The target was a DUF7294 domain-containing protein, with the sequence: MNDTYLEHVFINFSKRSVKLLDNEGFDRVIDWMWNKEGAEGFAEVVSAIQDTVDHDLITYCFAEVEA

The starting nanobody had the sequence: QVQLVETGGGLVQPGGSLRLSCTASGFTFSKYYMNWVRQAPGKGLEWLSGISGRRGTPYYADSVKGRFTISRDNAKNTLYLQMNSLQPDDTAVYFCAKGIAYLPFVGVVRLRDVYWGQGTQVTVSS

All structures were computed rather than measured, so every effect on binding is a prediction.

Round 1 introduced Tyr33Phe in the binder's CDR1 loop and Val106Phe in CDR3. Tyr33 had rested on target Thr52, while Val106 touched target Leu20 and made a backbone hydrogen bond to Arg28. The pair rendered the binder stickier in the prediction, and it became the current lead. Phe33 kept the threonine contact, and Phe106 spread across target Val18, Leu20, Arg28, Ile30 and Val45. Filling this largely hydrophobic patch probably helped, although neither mutation was tested alone.

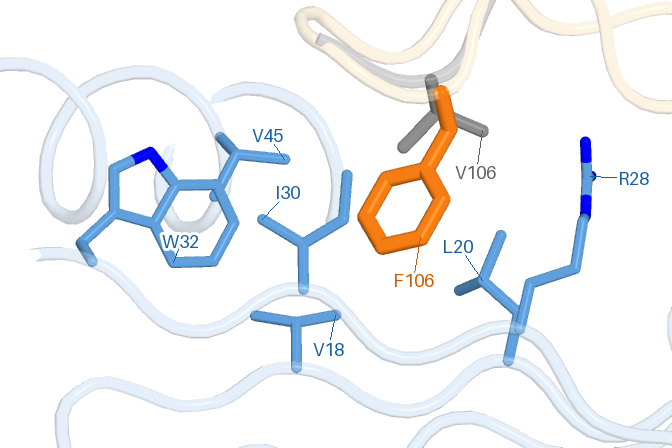
Val106Phe (old side chain gray, new orange) is shown among target Val18, Leu20, Ile30 and Val45 (blue). Only one of the repeated predictions is pictured each time, with dashes for its possible hydrogen bonds; the text goes by what most predictions agree on, which may be fewer bonds.

Round 2 combined Phe105Gln and Phe106Asp in CDR3. Phe105 had lain against target Trp32 and Gly41, and Phe106 in the hydrophobic patch. The predicted consequence for complex formation was a large loss, and the lead stood. No reliable binding arrangement emerged, plausibly because polar side chains are costly to bury against nonpolar ones.

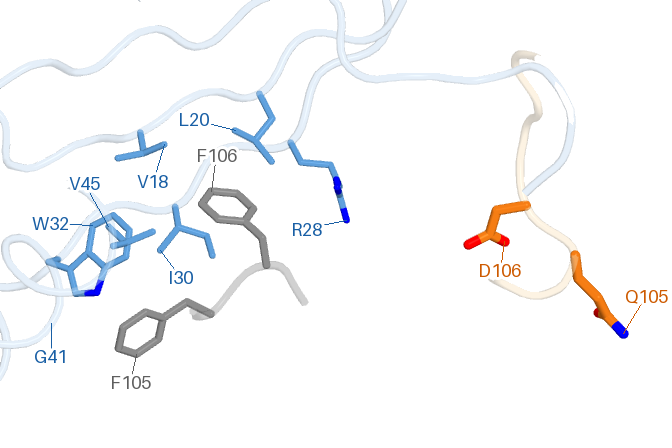
Phe105Gln and Phe106Asp are overlaid on the earlier pose, beside target Leu20, Ile30, Trp32 and Gly41.

Round 3 made Phe33Gln, replacing the ring on target Thr52. Once it was in the sequence, predicted affinity was higher, and the variant became the current lead. Gln33 both touched Thr52 and hydrogen-bonded to it, suggesting that an amide suited the threonine hydroxyl. Binder Leu103 also reached Thr52, although binder Arg55 lost its salt bridge to target Asp51.

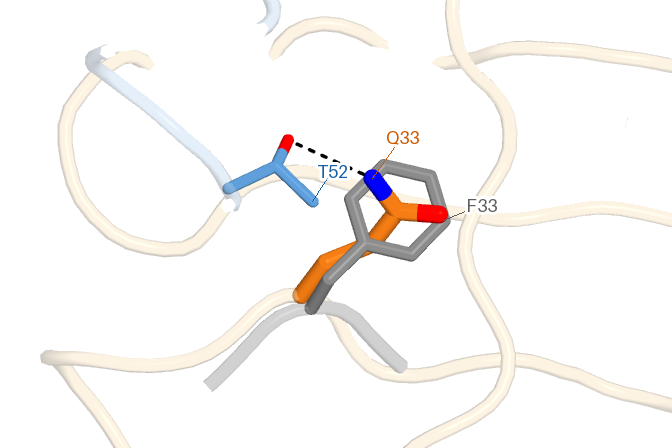
Phe33Gln is shown beside target Thr52.

Round 4 joined Arg55Asn in CDR2 with Pro104Asn and Phe106Leu in CDR3. Arg55 had contacted target Ser47 and Asp51, Pro104 target Glu44 and Ala48, and Phe106 the hydrophobic patch. The set was expected to weaken binding greatly and was dropped. The binder could not be placed with confidence; losing both proline's rigidity and the aromatic ring may have unsettled CDR3.

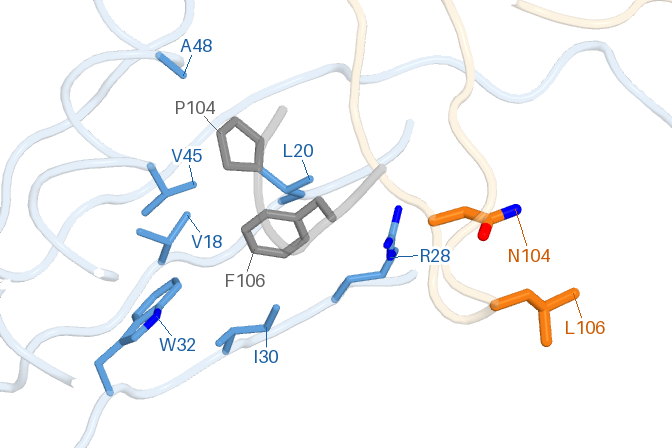
Phe106Leu and Pro104Asn are superimposed on the earlier pose, near target Leu20, Ile30, Val45 and Ala48.

Round 5 comprised Tyr102Phe, Phe105Pro and Leu111Thr, all in CDR3. Tyr102 had lacked a stable partner, Phe105 had met target Trp32 and Gly41, and Leu111 target Leu6. With these applied, computed binding fell steeply, leaving the lead unchanged. Phe102 only grazed target Ala48, Pro105 exchanged Gly41 for Ile30, and Thr111 left Leu6. Reduced nonpolar packing was a plausible cause.

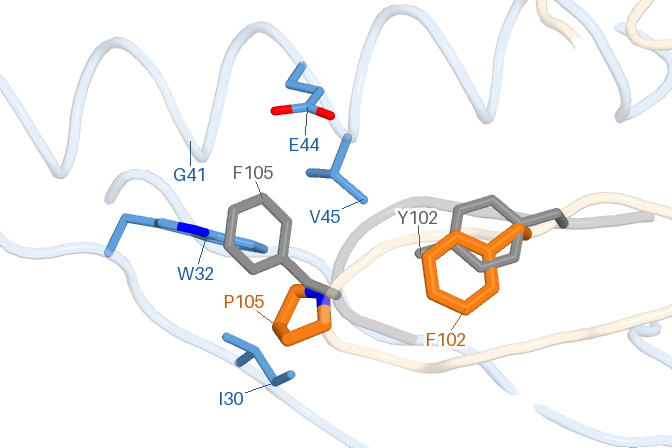
Phe105Pro and Tyr102Phe appear with target Ile30, Trp32 and Gly41.

Round 6 tested Ala101Ile, at a CDR3 residue that had just brushed target Thr52. The modelled binder was about as sticky as before, so alanine stayed. Ile101 pressed against Thr52, but binder Gln33 lost its hydrogen bond to that residue and Leu103 its contact, so gains and losses may have cancelled.

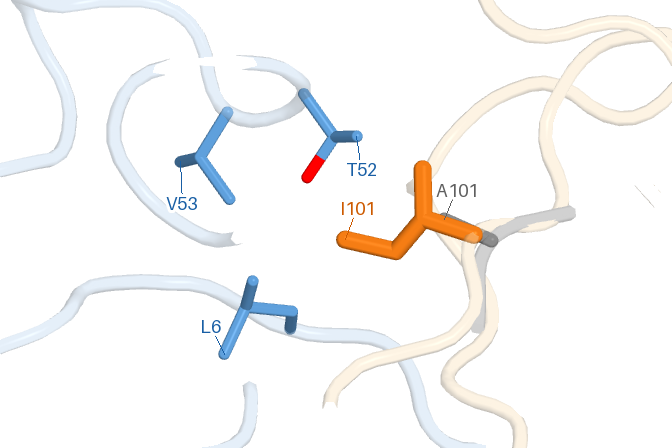
Ala101Ile is shown with target Leu6, Thr52 and Val53.

Round 7 brought together Pro104Asn, Phe106Trp and Arg112Phe. Pro104 had touched target Glu44 and Ala48, Phe106 the hydrophobic patch, and Arg112 had hydrogen-bonded to target Tyr5. For complex formation, the prediction was a large loss, and the set was discarded. Without a dependable model of the complex, contacts could not explain the result.

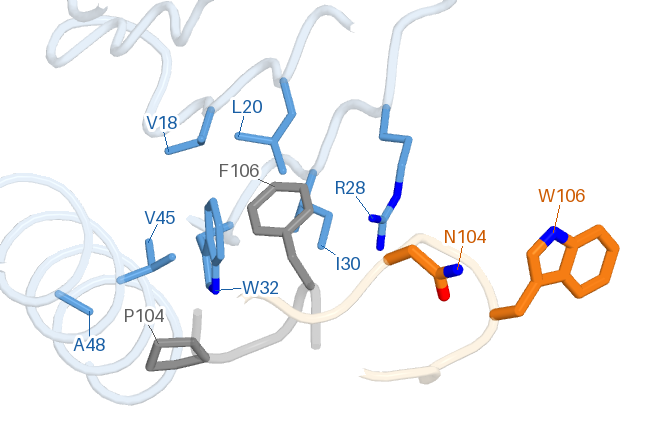
Phe106Trp and Pro104Asn are laid over the earlier pose, near target Leu20, Ile30, Val45 and Ala48.

Round 8 introduced Leu103Ile, Pro104Glu and Phe106Asn. Leu103 had nestled among target Leu20, Ala48, Ile49 and Thr52, with Pro104 on Glu44 and Ala48 and Phe106 in its patch. With these in the sequence, predicted affinity was far lower, and none was kept. No convincing pose resulted, perhaps because asparagine suited the patch poorly and glutamate repelled target Glu44.

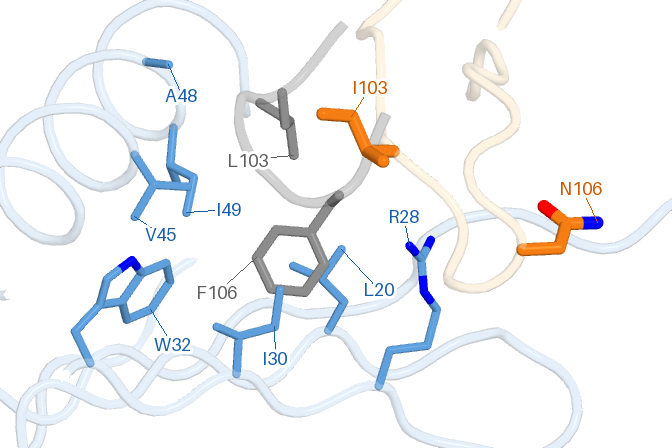
Phe106Asn and Leu103Ile are overlaid on the earlier pose, among target Leu20, Ile30, Ala48 and Ile49.

Round 9 made Leu111Lys, at the residue lying against target Leu6. It was expected to weaken binding, so leucine remained. Lys111 hydrogen-bonded to the backbone of target Thr52 but left Leu6, while binder Gln33 and Leu103 lost interactions with Thr52. The new polar bond apparently could not replace the packing between leucines.

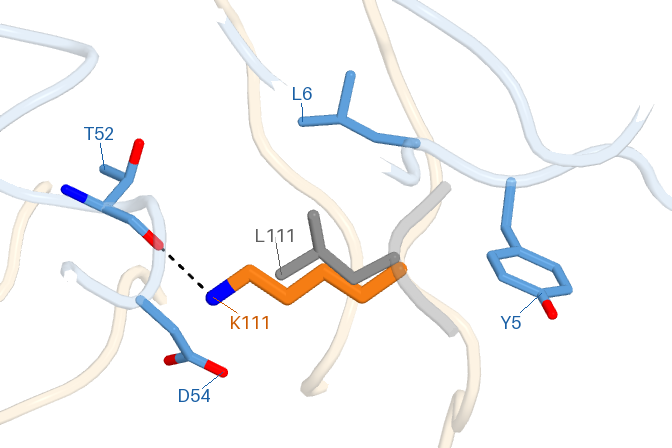
Leu111Lys appears with target Tyr5, Leu6, Thr52 and Asp54.

Round 10 paired Phe105Val with Arg112Thr, whose original side chains had engaged target Trp32 and Gly41, and target Tyr5, respectively. When both were applied, modelled binding went down sharply, and the lead held. Val105 touched target Ile30, Trp32 and Val45 but not Gly41, and Thr112 found no lasting partner. The shorter side chains may have lacked the necessary reach.

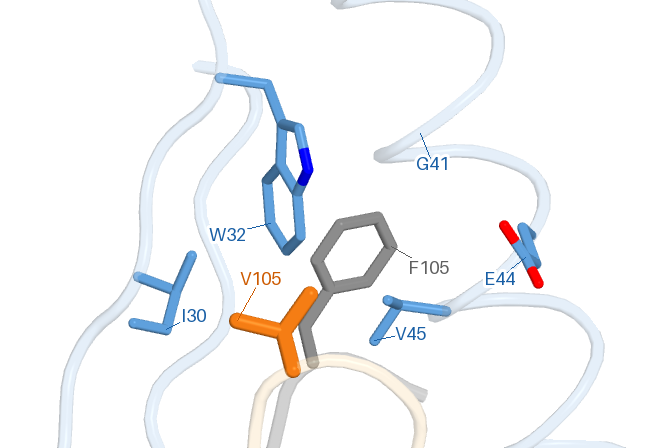
Phe105Val is shown with target Ile30, Trp32, Gly41 and Val45.

Round 11 combined Ser52Arg and Arg55Ser in CDR2 with Phe105Tyr. Ser52 had touched target Asp51, Arg55 target Ser47 and Asp51, and Phe105 target Trp32 and Gly41. The mutations made the binder stickier in the model, and all passed into the current lead. Arg52 formed a salt bridge with Asp51, hydrogen-bonded to Ser47 and touched Ala48, while Ser55 disengaged. Tyr105 preserved the ring's contacts, and binder Tyr32 gained a hydrogen bond to target Asp54. Position 52 may have presented arginine to the target helix more favorably, though its contribution was not isolated.

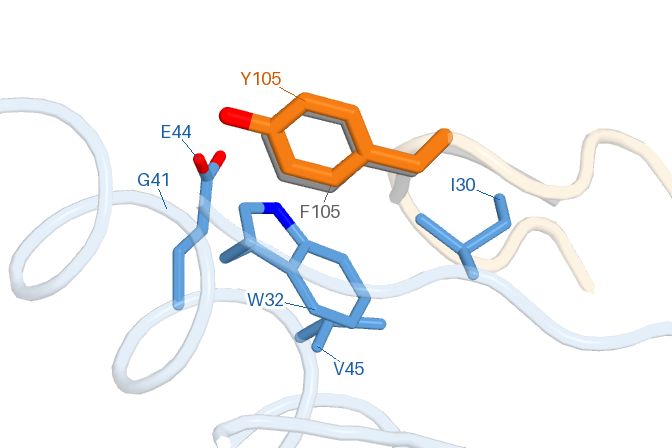
Phe105Tyr is shown near target Trp32, Gly41 and Glu44.

Round 12 comprised Ala101Ser, Tyr105Met and Phe106Trp. Ala101 had skimmed target Thr52, Tyr105 had covered target Trp32 and Gly41, and Phe106 the hydrophobic patch. The computed effect on complex formation was a large loss, and the set was rejected. Ser101 hydrogen-bonded to Thr52 in place of binder Gln33, Met105 traded Gly41 for Ile30, and Trp106 added Trp32. A bulkier ring beside a flexible methionine may have fitted less well despite these contacts.

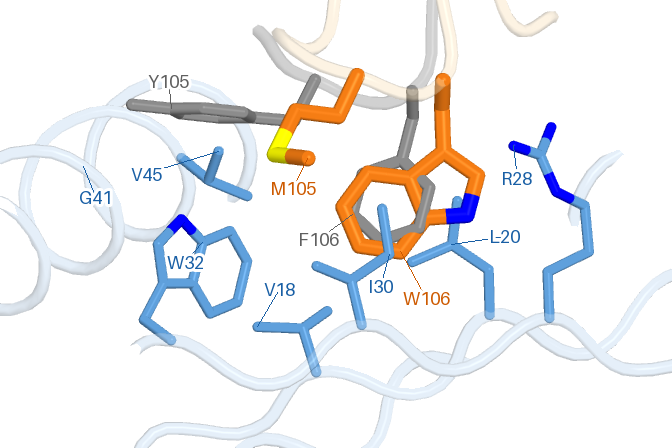
Phe106Trp and Tyr105Met appear among target Leu20, Ile30, Trp32 and Gly41.

Round 13 introduced Arg52Lys, Leu103Lys and Phe106Tyr. Arg52 had engaged target Ser47, Ala48 and Asp51, Leu103 target Ala48, Ile49 and Thr52, and Phe106 its patch. Once these were present, predicted affinity was much lower, and the lead was retained. The binder's placement became uncertain, possibly because a charge and a hydroxyl had entered nonpolar sites.

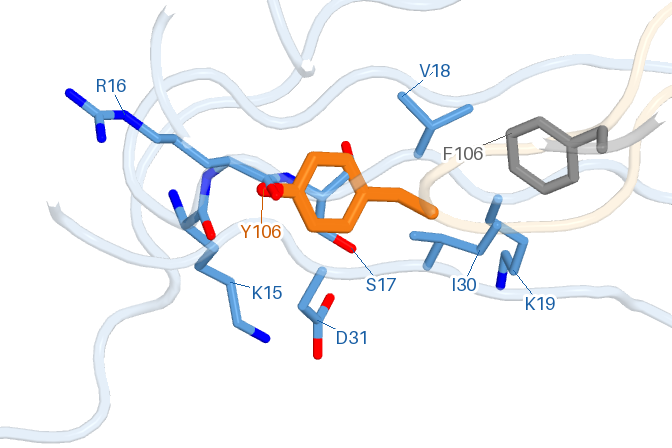
Phe106Tyr is superimposed on the earlier pose, with target Ser17, Val18, Lys19 and Ile30.

Round 14 paired Arg110His with Leu111Ser. Arg110 had formed a salt bridge with target Asp3 and a backbone hydrogen bond with Leu6, while Leu111 touched target Leu6 and Thr52. The pair was expected to weaken binding severely and was set aside. His110 kept only the backbone bond, and Ser111 merely grazed target Tyr5. Losing charge pairing and hydrophobic packing together probably loosened the hold on this target loop.

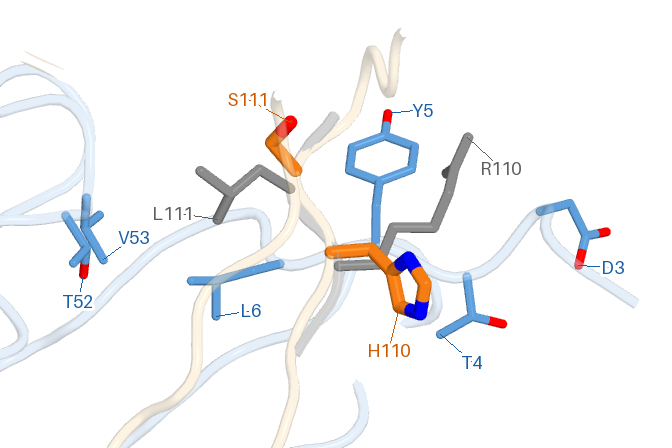
Arg110His and Leu111Ser are shown with target Asp3, Tyr5, Leu6 and Thr52.

Round 15 tested Arg54Ile in CDR2 with Leu103Phe. Arg54 had lightly touched target Asp51, and Leu103 had sat on target Ala48, Ile49 and Thr52. With both applied, predicted binding went down, and neither was adopted. Ile54 leaned on Asp51 and Phe103 additionally reached target Val53, but binder Pro104 lost Ala48. The ring may have displaced its neighbor, or isoleucine may have suited the acid poorly.

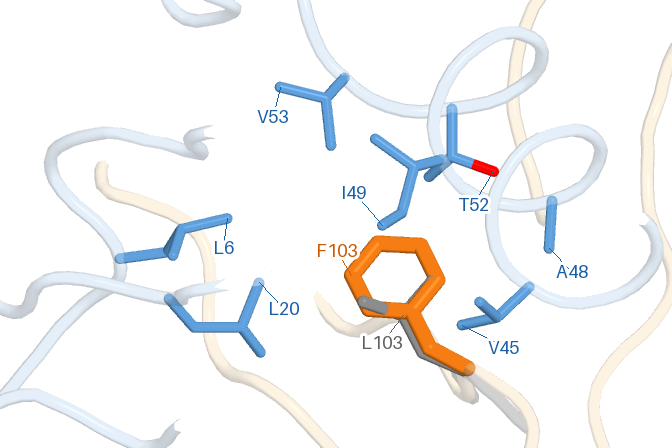
Leu103Phe appears among target Ala48, Ile49, Thr52 and Val53.

Round 16 combined Arg52Ser and Leu111Thr. Arg52 had contacted target Ser47, Ala48 and Asp51, and Leu111 target Leu6 and Thr52. The pair rendered the modelled binder less sticky and was not kept. Both smaller residues made only glancing contacts, and a new backbone hydrogen bond from binder Gly53 to Asp51 apparently failed to compensate.

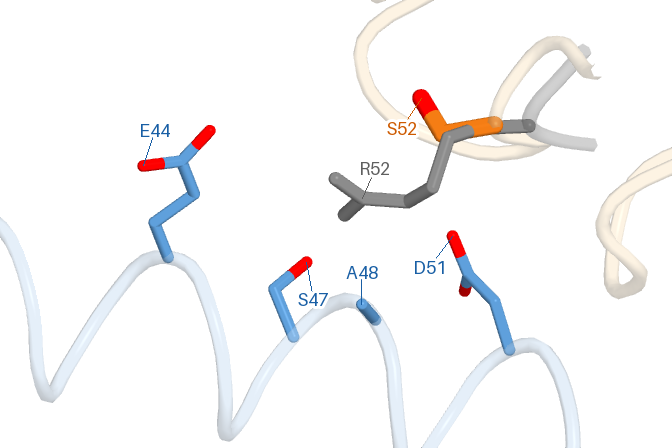
Arg52Ser is shown beside target Ser47, Ala48 and Asp51.

The best design was that of round 11, predicted to bind far better than the start. It carried Tyr33Gln, Ser52Arg, Arg55Ser, Phe105Tyr and Val106Phe, giving the sequence: QVQLVETGGGLVQPGGSLRLSCTASGFTFSKYQMNWVRQAPGKGLEWLSGIRGRSGTPYYADSVKGRFTISRDNAKNTLYLQMNSLQPDDTAVYFCAKGIAYLPYFGVVRLRDVYWGQGTQVTVSS

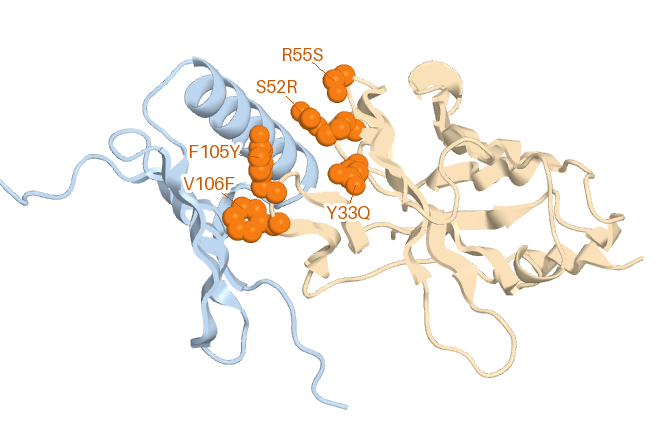
The final complex is shown with the target pale blue, the binder pale orange and side chains differing from the start as orange spheres.

Overall, the predictions favored a hydrophobic CDR3 core: phenylalanine at 106 in the patch around target Leu20 and Ile30, phenylalanine or tyrosine at 105 against Trp32 and Gly41, Leu103 and Pro104 along the target helix, and Leu111 on target Leu6. Around it they favored polar partners, with Gln33 at target Thr52, Arg52 and Arg110 at target Asp51 and Asp3, and Arg112 at target Tyr5. They disfavored charged or small polar residues in the core and loss of the ring at 105, and gave no support to extra bulk at 101 or 103, or tryptophan at 106. Only positions 33, 101 and 111 were varied alone, so the other preferences remained inferences from combined mutations.